# Side-chain changes in a minibinder against a PTS EIIA type-2 domain

The target is a PTS EIIA type-2 domain-containing protein from an Elusimicrobiota bacterium.

Target sequence: MTEQKAVSISEILRCENVIIKEDGFKDIGDLIDFGLSFIISKYEDSNKPELNIIKEKIEKSPSFYTVFENGLFIPHLKLENISEFKSVLIVTPKPVKDEKTNHNIYITFMLFSPMTKNFFEKHLNILSTITMIFKDSVIKGVIKLKNSSDICSYIKSIERNE

Starting minibinder: SIFERAKKIMKERLKKDLGLTDEEVYGVDLPSIFMLYNNYVVNAEKPFSEEEIDKLIDEMMDFVIEEIKKGEFTLEKLKEWLEEYRKRR

The predicted pose of the binder on its target:
């Protein structure tokens, strides 16, 4: 059986978009606001999505708040006016507590996805890859690493060995 | 892989039992359903055999589809269902 034609995380996540926040955040709202500001800053001014419109879409998207018991958080959103995936990986060794579930968040993979139907399968494959890579042992390893370059190298080594 | 197989089975169950097109499958949030399934399976203390995977997918999708038909499905209900399944396993 051939391997799944999954999108590699390294293809959608640049190493400069891996952020370590040693002291964490006060709450999940501050974590989300940081991630949104970061991703929005990656758009050119003429194409920059408006934060209030993004927040309205988030309120209508319960899956945006997907927090897992192992400390993985995958806030994801489909947007009509983008043509490529944009992402940020936020590592909080001092975890952020999700008040709704009482889960501690160590890894946040925020993903903006094009809403064009040609990307629906790729969107699913990316989310699948994120959940398969960021299992318990990997999260424990990532939060010990001191810089984004080491985190990127670690993720790449896991993908190669999978 | 077992995950690619699970994805295919979930897509086919949603299409067949709910009468959905390929595109409509994503409207019932298949990606989030699949994410919850993946995280549950990869972090299990006792690894799943292929037979155990088939049983899990069948039972989980029976639950998901029943809740969707009733208009009562939520991802939180699926998370709770998976936790109860862990206790029974």
């Amino acid at each position: 059986m051939t391997e799944q034609k999954a999108v590699s995380i390294s293809e959608i996540l640049r190493c400069e978009n891996v952020i370590i926040k040693e002291d964490g955040f006060k709450d999940i709202g501050d974590l989300i606001d940081f991630g949104l500001s970061f991703i929005i800053s990656k758009y050119e001014d003429s194409n920059k999505p408006e934060l209030n419109i993004i927040k309205e879409k988030i309120e209508k998207s319960p899956s945006f708040y997907t927090v897992f018991e192992n400390g993985l958080f995958i806030p994801h959103l489909k947007l009509e006016n983008i043509s490529e995936f944009k992402s940020v990986l936020i590592v909080t060794p001092k975890p952020v507590k999700d008040e709704k579930t009482n889960h501690n968040i160590y890894i946040t993979f925020m993903l903006f996805s094009p809403m064009t139907k040609n990307f629906f399968e790729k969107h699913l494959n990316i989310l699948s890859t994120i959940t398969m890579i960021f299992k318990d042992s990997v999260i424990k390893g990532v939060i010990k690493l001191k810089n984004s370059s080491d985190i990127c190298s670690y993720i790449k080594s896991i993908e190669r060995n999978e | 892989s077992i995950f690619e197989r699970a994805k295919k089975i979930m897509k086919e169950r949603l299409k067949k039992d709910l009468g959905l097109t390929d595109e409509e499958v994503y409207g019932v949030d298949l990606p989030s359903i699949f994410m919850l399934y993946n995280n549950y399976v990869v972090n299990a203390e006792k690894p799943f055999s292929e037979e155990e995977i088939d049983k899990l997918i069948d039972e989980m999708m029976d639950f998901v589809i029943e809740e969707i038909k009733k208009g009562e499905f939520t991802l939180e209900k699926l998370k709770e269902w998976l936790e109860e399944y862990r206790k029974r396993r």

Nothing here has been measured: every structure and every effect on binding is a computed prediction.

## 1. Position 4

The thing to know about p.Glu4Leu is that it is predicted to weaken the interaction with the target severely. Binder Glu4, in helix 1, only grazes target Gln4, yet with leucine in its place the model cannot settle on a bound arrangement. So faint a contact does not explain so large a loss. The starting design stays.

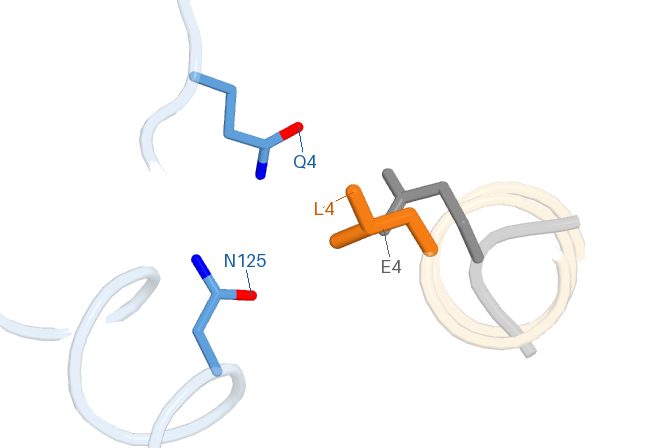
The p.Glu4Leu change near target Gln4 and Asn125, with the old side chain in gray, the new one in orange and target residues in blue. Dashes in these pictures mark polar contacts in a single prediction; the description keeps to bonds found in a majority of the models.

## 2. Positions 11, 34 and 38

The predicted effect of p.Lys11Met + p.Phe34Ala + p.Asn38Pro on binding is about neutral. The binder gives up the salt bridge from Lys11 to target Glu121, the packing of Phe34 against target Leu124 and Ser128, and the hydrogen bonds from Asn38 to target Ser128 and Thr131.

New contacts may compensate. Binder Leu30 and Pro31 reach target Phe120, and Met35 forms a backbone hydrogen bond with target Thr131, although it leaves target Phe68 and Ile74. The changes are not kept.

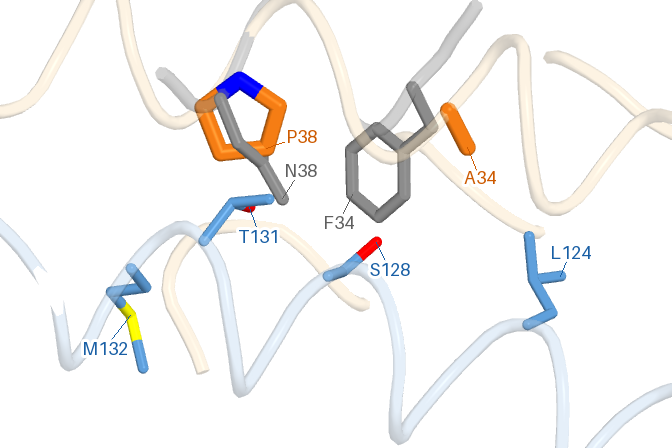
The p.Phe34Ala and p.Asn38Pro changes beside target Leu124, Ser128, Thr131 and Met132.

## 3. Positions 3, 26 and 31

Modelled against the target, variant p.Phe3Leu + p.Tyr26Trp + p.Pro31Tyr shows a large loss in affinity. Beforehand, binder Phe3 rests on target Met132, Tyr26 contacts target Phe120 and Glu121, and Pro31 fits against target His123 and Leu124. Afterward, no reliable complex emerges. Tyrosine may be too bulky for the space proline fills, but the changes cannot be judged separately, and all are dropped.

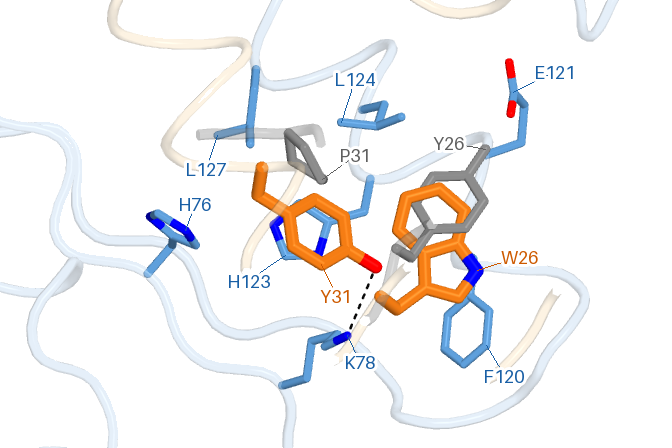
The p.Tyr26Trp and p.Pro31Tyr changes near target Phe120, Glu121, His123 and Leu124.

## 4. Position 42

In silico, p.Val42Phe should lower affinity for the target. Binder Val42, in helix 3, lies against target Lys135, whereas the phenylalanine ring goes to target Met132. Next door, binder Asn43 stops packing against target Asp136 and gains a hydrogen bond to target Asn70. The larger side chain seems to disturb this end of the helix more than its new hydrophobic contact repays. Valine stays.

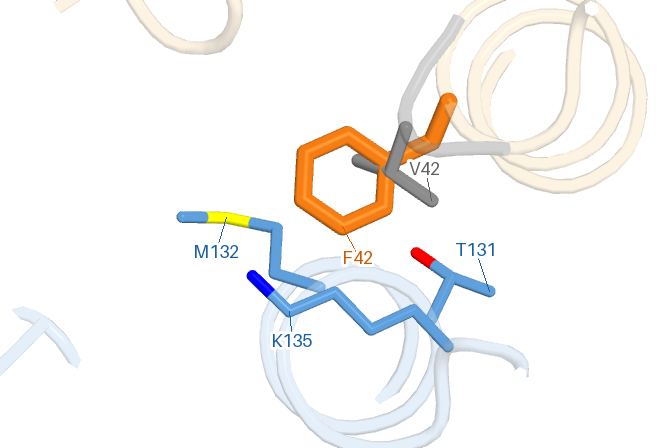
The p.Val42Phe change among target Thr131, Met132 and Lys135.

## 5. Positions 3 and 26

For the p.Phe3Ile + p.Tyr26Lys variant, binding is predicted to be much the same. Binder Ile3 still touches target Met132, and Lys26 still lies against target Phe120, though without tyrosine's hydrogen bond to target Glu121. Binder Lys7 and Glu23 lose their salt bridges, while Lys7 gains a hydrogen bond to target Ser128 and Pro31 reaches target Phe120.

Aliphatic carbon can apparently stand in for a ring at both sites. The starting design remains the best design so far.

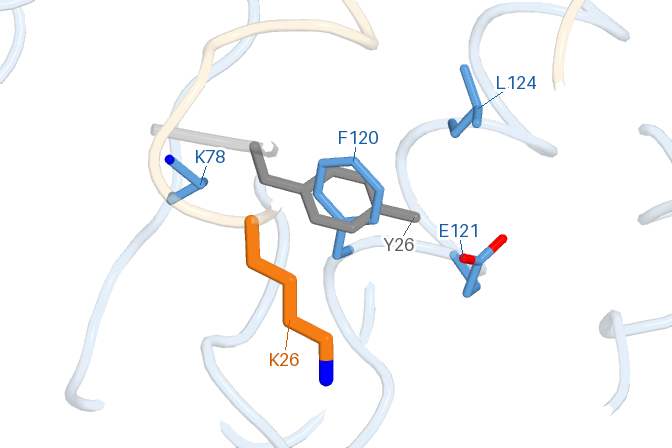
The p.Tyr26Lys change near target Lys78, Phe120, Glu121 and Leu124.

## 6. Positions 4, 30 and 36

The combination p.Glu4Asp + p.Leu30Met + p.Leu36Asp greatly weakens predicted binding. In helix 3, binder Leu30 originally meets target Leu124 and Leu36 meets target Phe68, but the variant has no dependable placement on the target. Aspartate is costly to strip of water and a poor partner for a phenyl ring, which makes it a suspect at position 36. However, binder Glu4, which proved sensitive in design 1, also changes. None of this is kept.

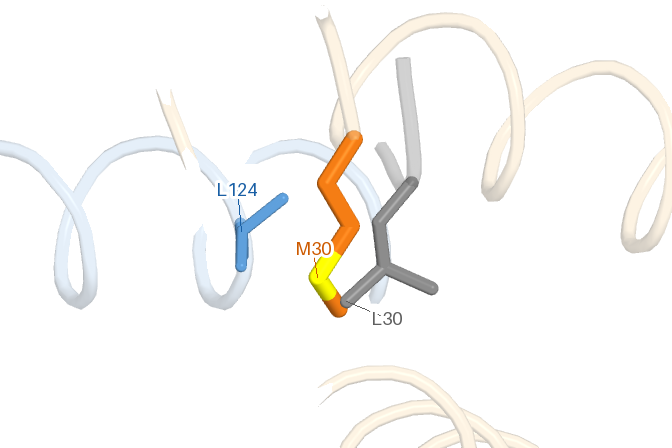
The p.Leu30Met change beside target Leu124.

## 7. Positions 7, 39 and 86

The thing to know about p.Lys7Ala + p.Asn39Pro + p.Arg86Tyr is that the modelled interaction becomes weaker. Binder Lys7 forms a salt bridge with target Glu121 and a hydrogen bond with target Asn125, and alanine can make neither. Binder Pro39 touches target Phe68 and Thr131 but lacks asparagine's hydrogen bond to target Asn70. In helix 5, Tyr86 finds no lasting partner, whereas arginine pairs with target Glu69.

Binder Asn43 also loses its packing against target Asp136. The lost polar contacts could explain the result, as could strain from a proline within helix 3. The starting design stays.

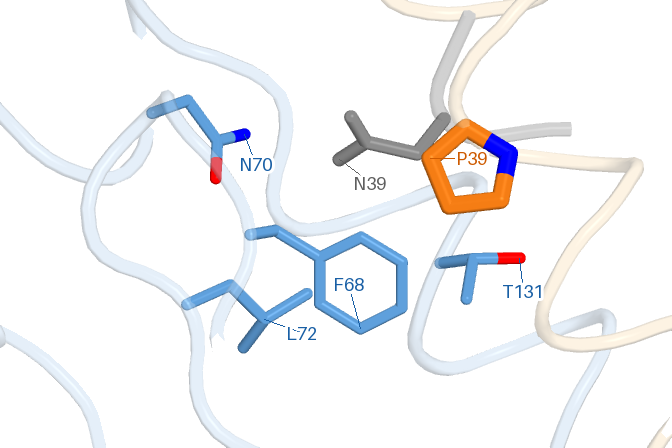
The p.Asn39Pro change near target Phe68, Asn70, Leu72 and Thr131.

## 8. Position 32

The computed effect of p.Ser32Asn on binding is favorable. Binder Ser32, in helix 3, hardly reaches target Ser63 and His76. Asparagine rests against Ser63 and forms a hydrogen bond with His76, a strand residue. Its longer polar side chain probably bridges a gap that serine leaves open.

The gain comes even though binder Met35 loses contact with target Leu127 and Thr131. This becomes the best design so far, and Asn32 is carried forward.

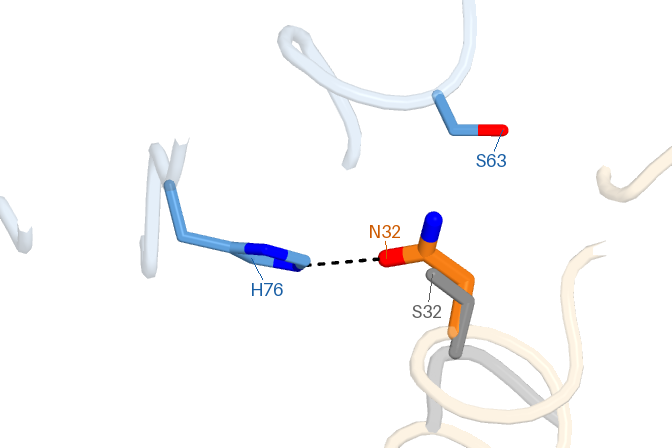
The p.Ser32Asn change beside target Ser63 and His76.

## 9. Positions 34, 36 and 39

Variant p.Phe34Asn + p.Leu36His + p.Asn39Thr shows a predicted gain in affinity. Like phenylalanine, binder Asn34 touches target Leu124, but it also forms a hydrogen bond with target Ser128. An amide may suit a site where a hydroxyl borders a hydrophobic patch. Binder His36 and Thr39 both maintain their predecessors' contact with target Phe68.

Elsewhere in the binder, Asn32 adds a hydrogen bond to target Ser63 and Met35 regains target Leu127 and Thr131. Lys7 loses its salt bridge to target Glu121, but Glu4 no longer sits near that like charge. No single change can take the credit, and all three are carried forward.

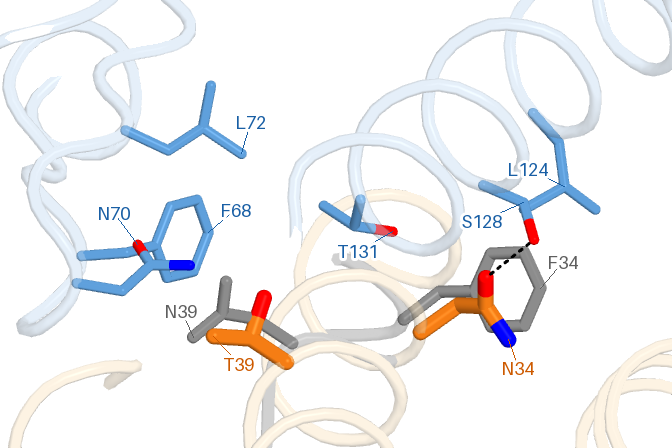
The p.Phe34Asn and p.Asn39Thr changes near target Phe68, Leu124, Ser128 and Thr131.

## 10. Positions 38, 39 and 43

In silico, p.Asn38Gln + p.Thr39Tyr + p.Asn43Lys should reduce affinity. Binder Asn38 forms hydrogen bonds with target Thr131 and with both the side chain and backbone of target Ser128, while the longer glutamine bonds only to Ser128. Binder Tyr39 adds hydrogen bonds to the backbone of target Glu69 and Asn70. Lys43 forms a salt bridge with target Glu69, abandoning asparagine's contacts with target Lys135 and Asp136.

Binder Asn34 also loses its bond to target Ser128. The new links to the target loop apparently do not replace those along the target helix, and the changes are dropped.

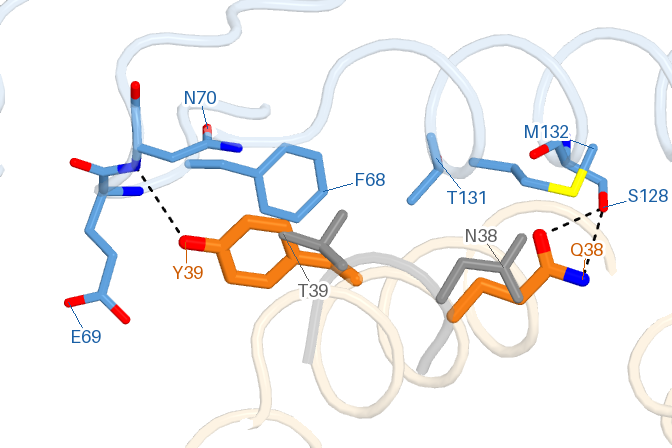
The p.Asn38Gln and p.Thr39Tyr changes near target Phe68, Glu69, Asn70, Ser128 and Thr131.

## 11. Positions 26 and 49

The p.Tyr26Trp + p.Ser49Thr variant is predicted to bind better. In helix 2, binder Trp26 covers the same target residues as tyrosine does: Phe120, Glu121 and Leu124. Binder Lys11 gains a salt bridge to target Glu121. Position 49, in a binder loop, has no persistent target contact as serine or threonine.

The broader indole ring is the likelier contributor, though it is not tested alone. Its presence here also suggests that tryptophan was not by itself the problem in design 3. Both changes join the best design so far.

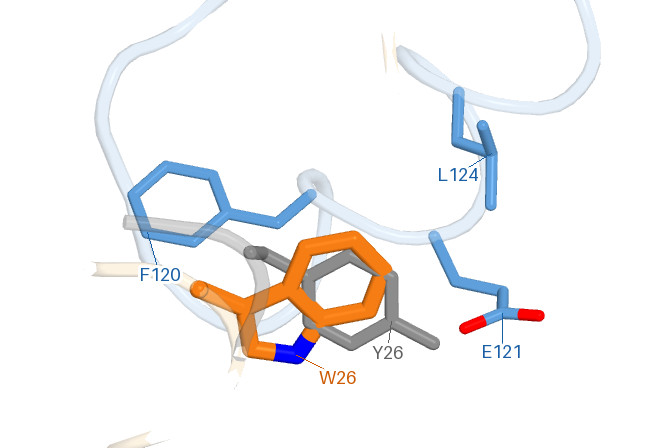
The p.Tyr26Trp change against target Phe120, Glu121 and Leu124.

## 12. Positions 26 and 34

The combination p.Trp26Tyr + p.Asn34Met weakens modelled binding. Binder Tyr26 keeps tryptophan's partners and adds a hydrogen bond to target Glu121. Binder Met34 still touches target Leu124 but lacks asparagine's hydrogen bond to target Ser128, and Lys7 also draws away from that serine. The smaller ring, the missing bond or both may be responsible. Trp26 and Asn34 stay.

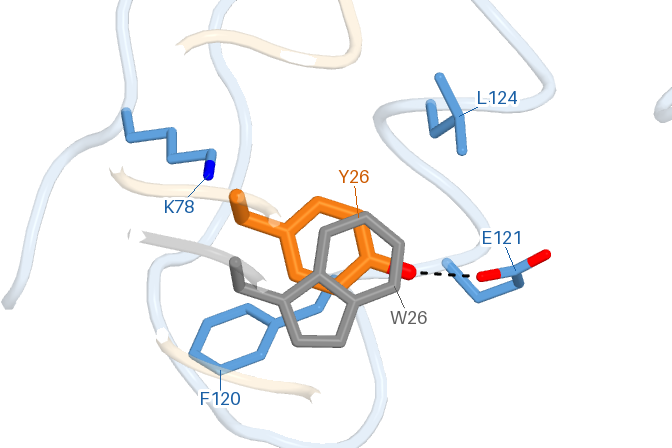
The p.Trp26Tyr change near target Lys78, Phe120, Glu121 and Leu124.

## 13. Positions 7 and 34

The thing to know about p.Lys7Arg + p.Asn34Asp is that it is expected to weaken the interaction sharply. The contacts give no warning. Binder Arg7 retains lysine's contacts with target Leu124, Asn125 and Ser128, adding a hydrogen bond to Ser128, and binder Asp34 has the same partners as asparagine. Partly burying a carboxylate beside target Leu124 could be costly, but that is conjecture. Neither change is kept.

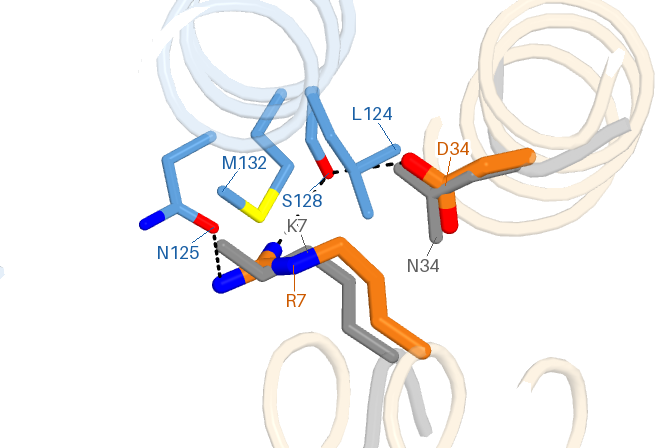
The p.Lys7Arg and p.Asn34Asp changes near target Leu124, Asn125 and Ser128.

## 14. Positions 23, 31 and 38

The predicted effect of p.Glu23Arg + p.Pro31Ala + p.Asn38Ser is strongly detrimental. Binder Glu23 forms a salt bridge with target Lys117, whereas arginine puts a like charge there. Binder Ala31 keeps proline's contact with target Leu124 but loses His123. Ser38 appears too short for asparagine's hydrogen bonds to target Ser128 and Thr131.

Design 2 tolerated losing those bonds, so they may not be the whole explanation. The best design so far is unchanged.

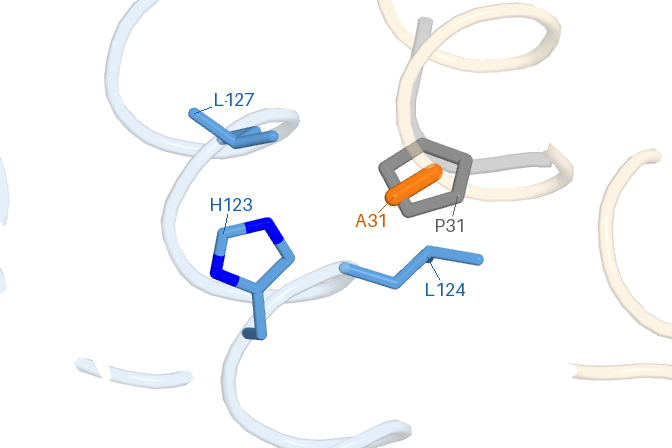
The p.Pro31Ala change beside target His123, Leu124 and Leu127.

## 15. Position 43

Variant p.Asn43Leu shows a large computed loss in affinity. Binder Asn43 lies against target Lys135 and Asp136 and forms a hydrogen bond with the Asp136 backbone. Leucine is similar in size, but its side chain cannot make that bond, and it lies against target Glu69 and Asn70 instead.

A regained salt bridge from binder Arg86 to target Glu69 does not rescue the design. Lysine at position 43 also left Asp136 in design 10, which suggests that the short amide anchors this end of helix 3. Asn43 stays.

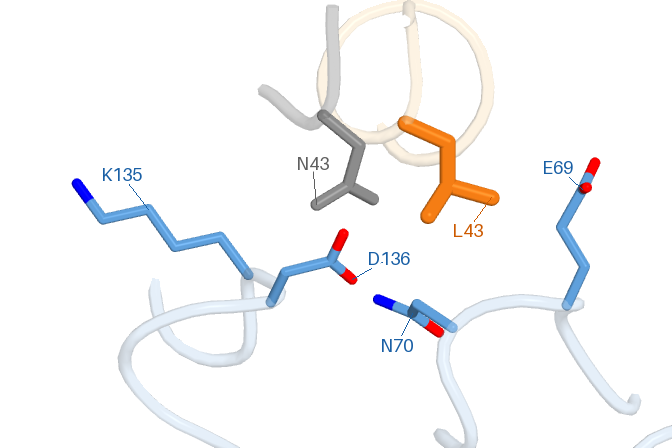
The p.Asn43Leu change among target Glu69, Asn70, Lys135 and Asp136.

## 16. Position 7

In silico, p.Lys7Gln should lower affinity for the target. Binder Lys7 runs along target Leu124 and Ser128 and forms a hydrogen bond with target Asn125. Glutamine keeps the Leu124 contact but bonds to Ser128 instead. Lysine's reach or positive charge probably helps, although the arginine in design 13 shows that these do not guarantee a good prediction. Lys7 stays.

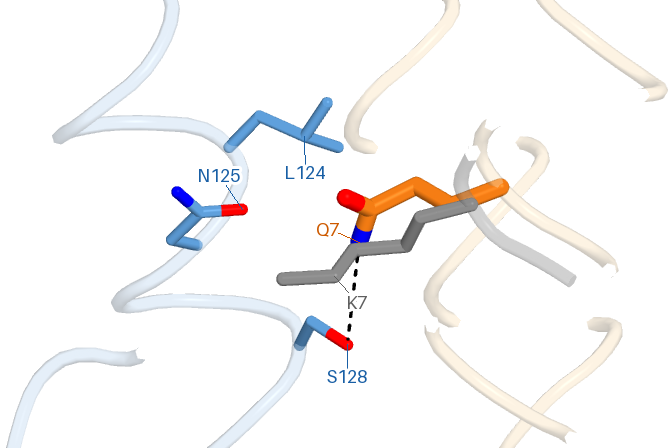
The p.Lys7Gln change near target Leu124, Asn125 and Ser128.

## The best design and what the target favors

Design 11 is the best overall, with a confidently modelled interface and far better predicted binding than the start. It carries p.Tyr26Trp + p.Ser32Asn + p.Phe34Asn + p.Leu36His + p.Asn39Thr + p.Ser49Thr.

Final minibinder: SIFERAKKIMKERLKKDLGLTDEEVWGVDLPNINMHYNTYVVNAEKPFTEEEIDKLIDEMMDFVIEEIKKGEFTLEKLKEWLEEYRKRR

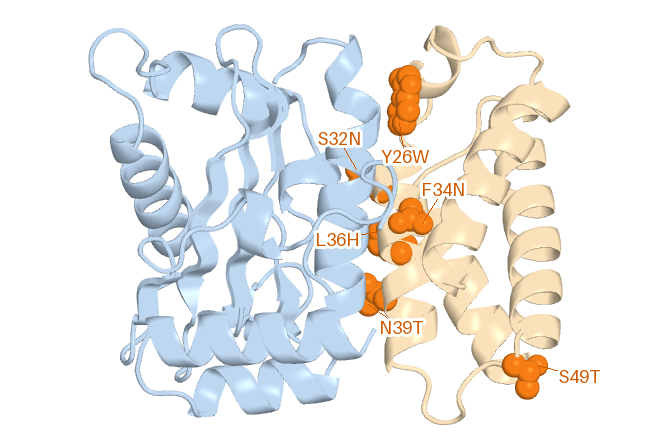
The whole final complex, with the target in pale blue, the binder in pale orange and the side chains that differ from the start as orange spheres.

The predictions favor nonpolar cover for the target helix around Phe120 and Leu124, supplied by binder Trp26, Leu30 and Pro31. Binder Met35, His36 and Thr39 gather around target Phe68, while a hydrophobic residue at binder position 3 meets target Met132 and compact Val42 meets target Lys135.

Among these contacts, the predictions favor short, neutral amides. Binder Asn32 bonds to target His76, Asn34 to Ser128, Asn38 to Ser128 and Thr131, and Asn43 to the Asp136 backbone. Single changes support Asn32 and Asn43 directly, along with Val42 and with Lys7, which reaches target Asn125. Binder Lys11 and Glu23 complement the charges of target Glu121 and Lys117, although each salt bridge can be lost in a design that fares about the same.

The clearest things to avoid are leucine at binder position 4 or 43, phenylalanine at 42 and glutamine at 7. Aspartate at 34 or 36, arginine at 23 and replacements for Pro31 are also suspect, though they appear only alongside other changes. Finally, the predictions favor keeping binder Asn43 seated against target Asp136, since every design that shifts it away fares worse.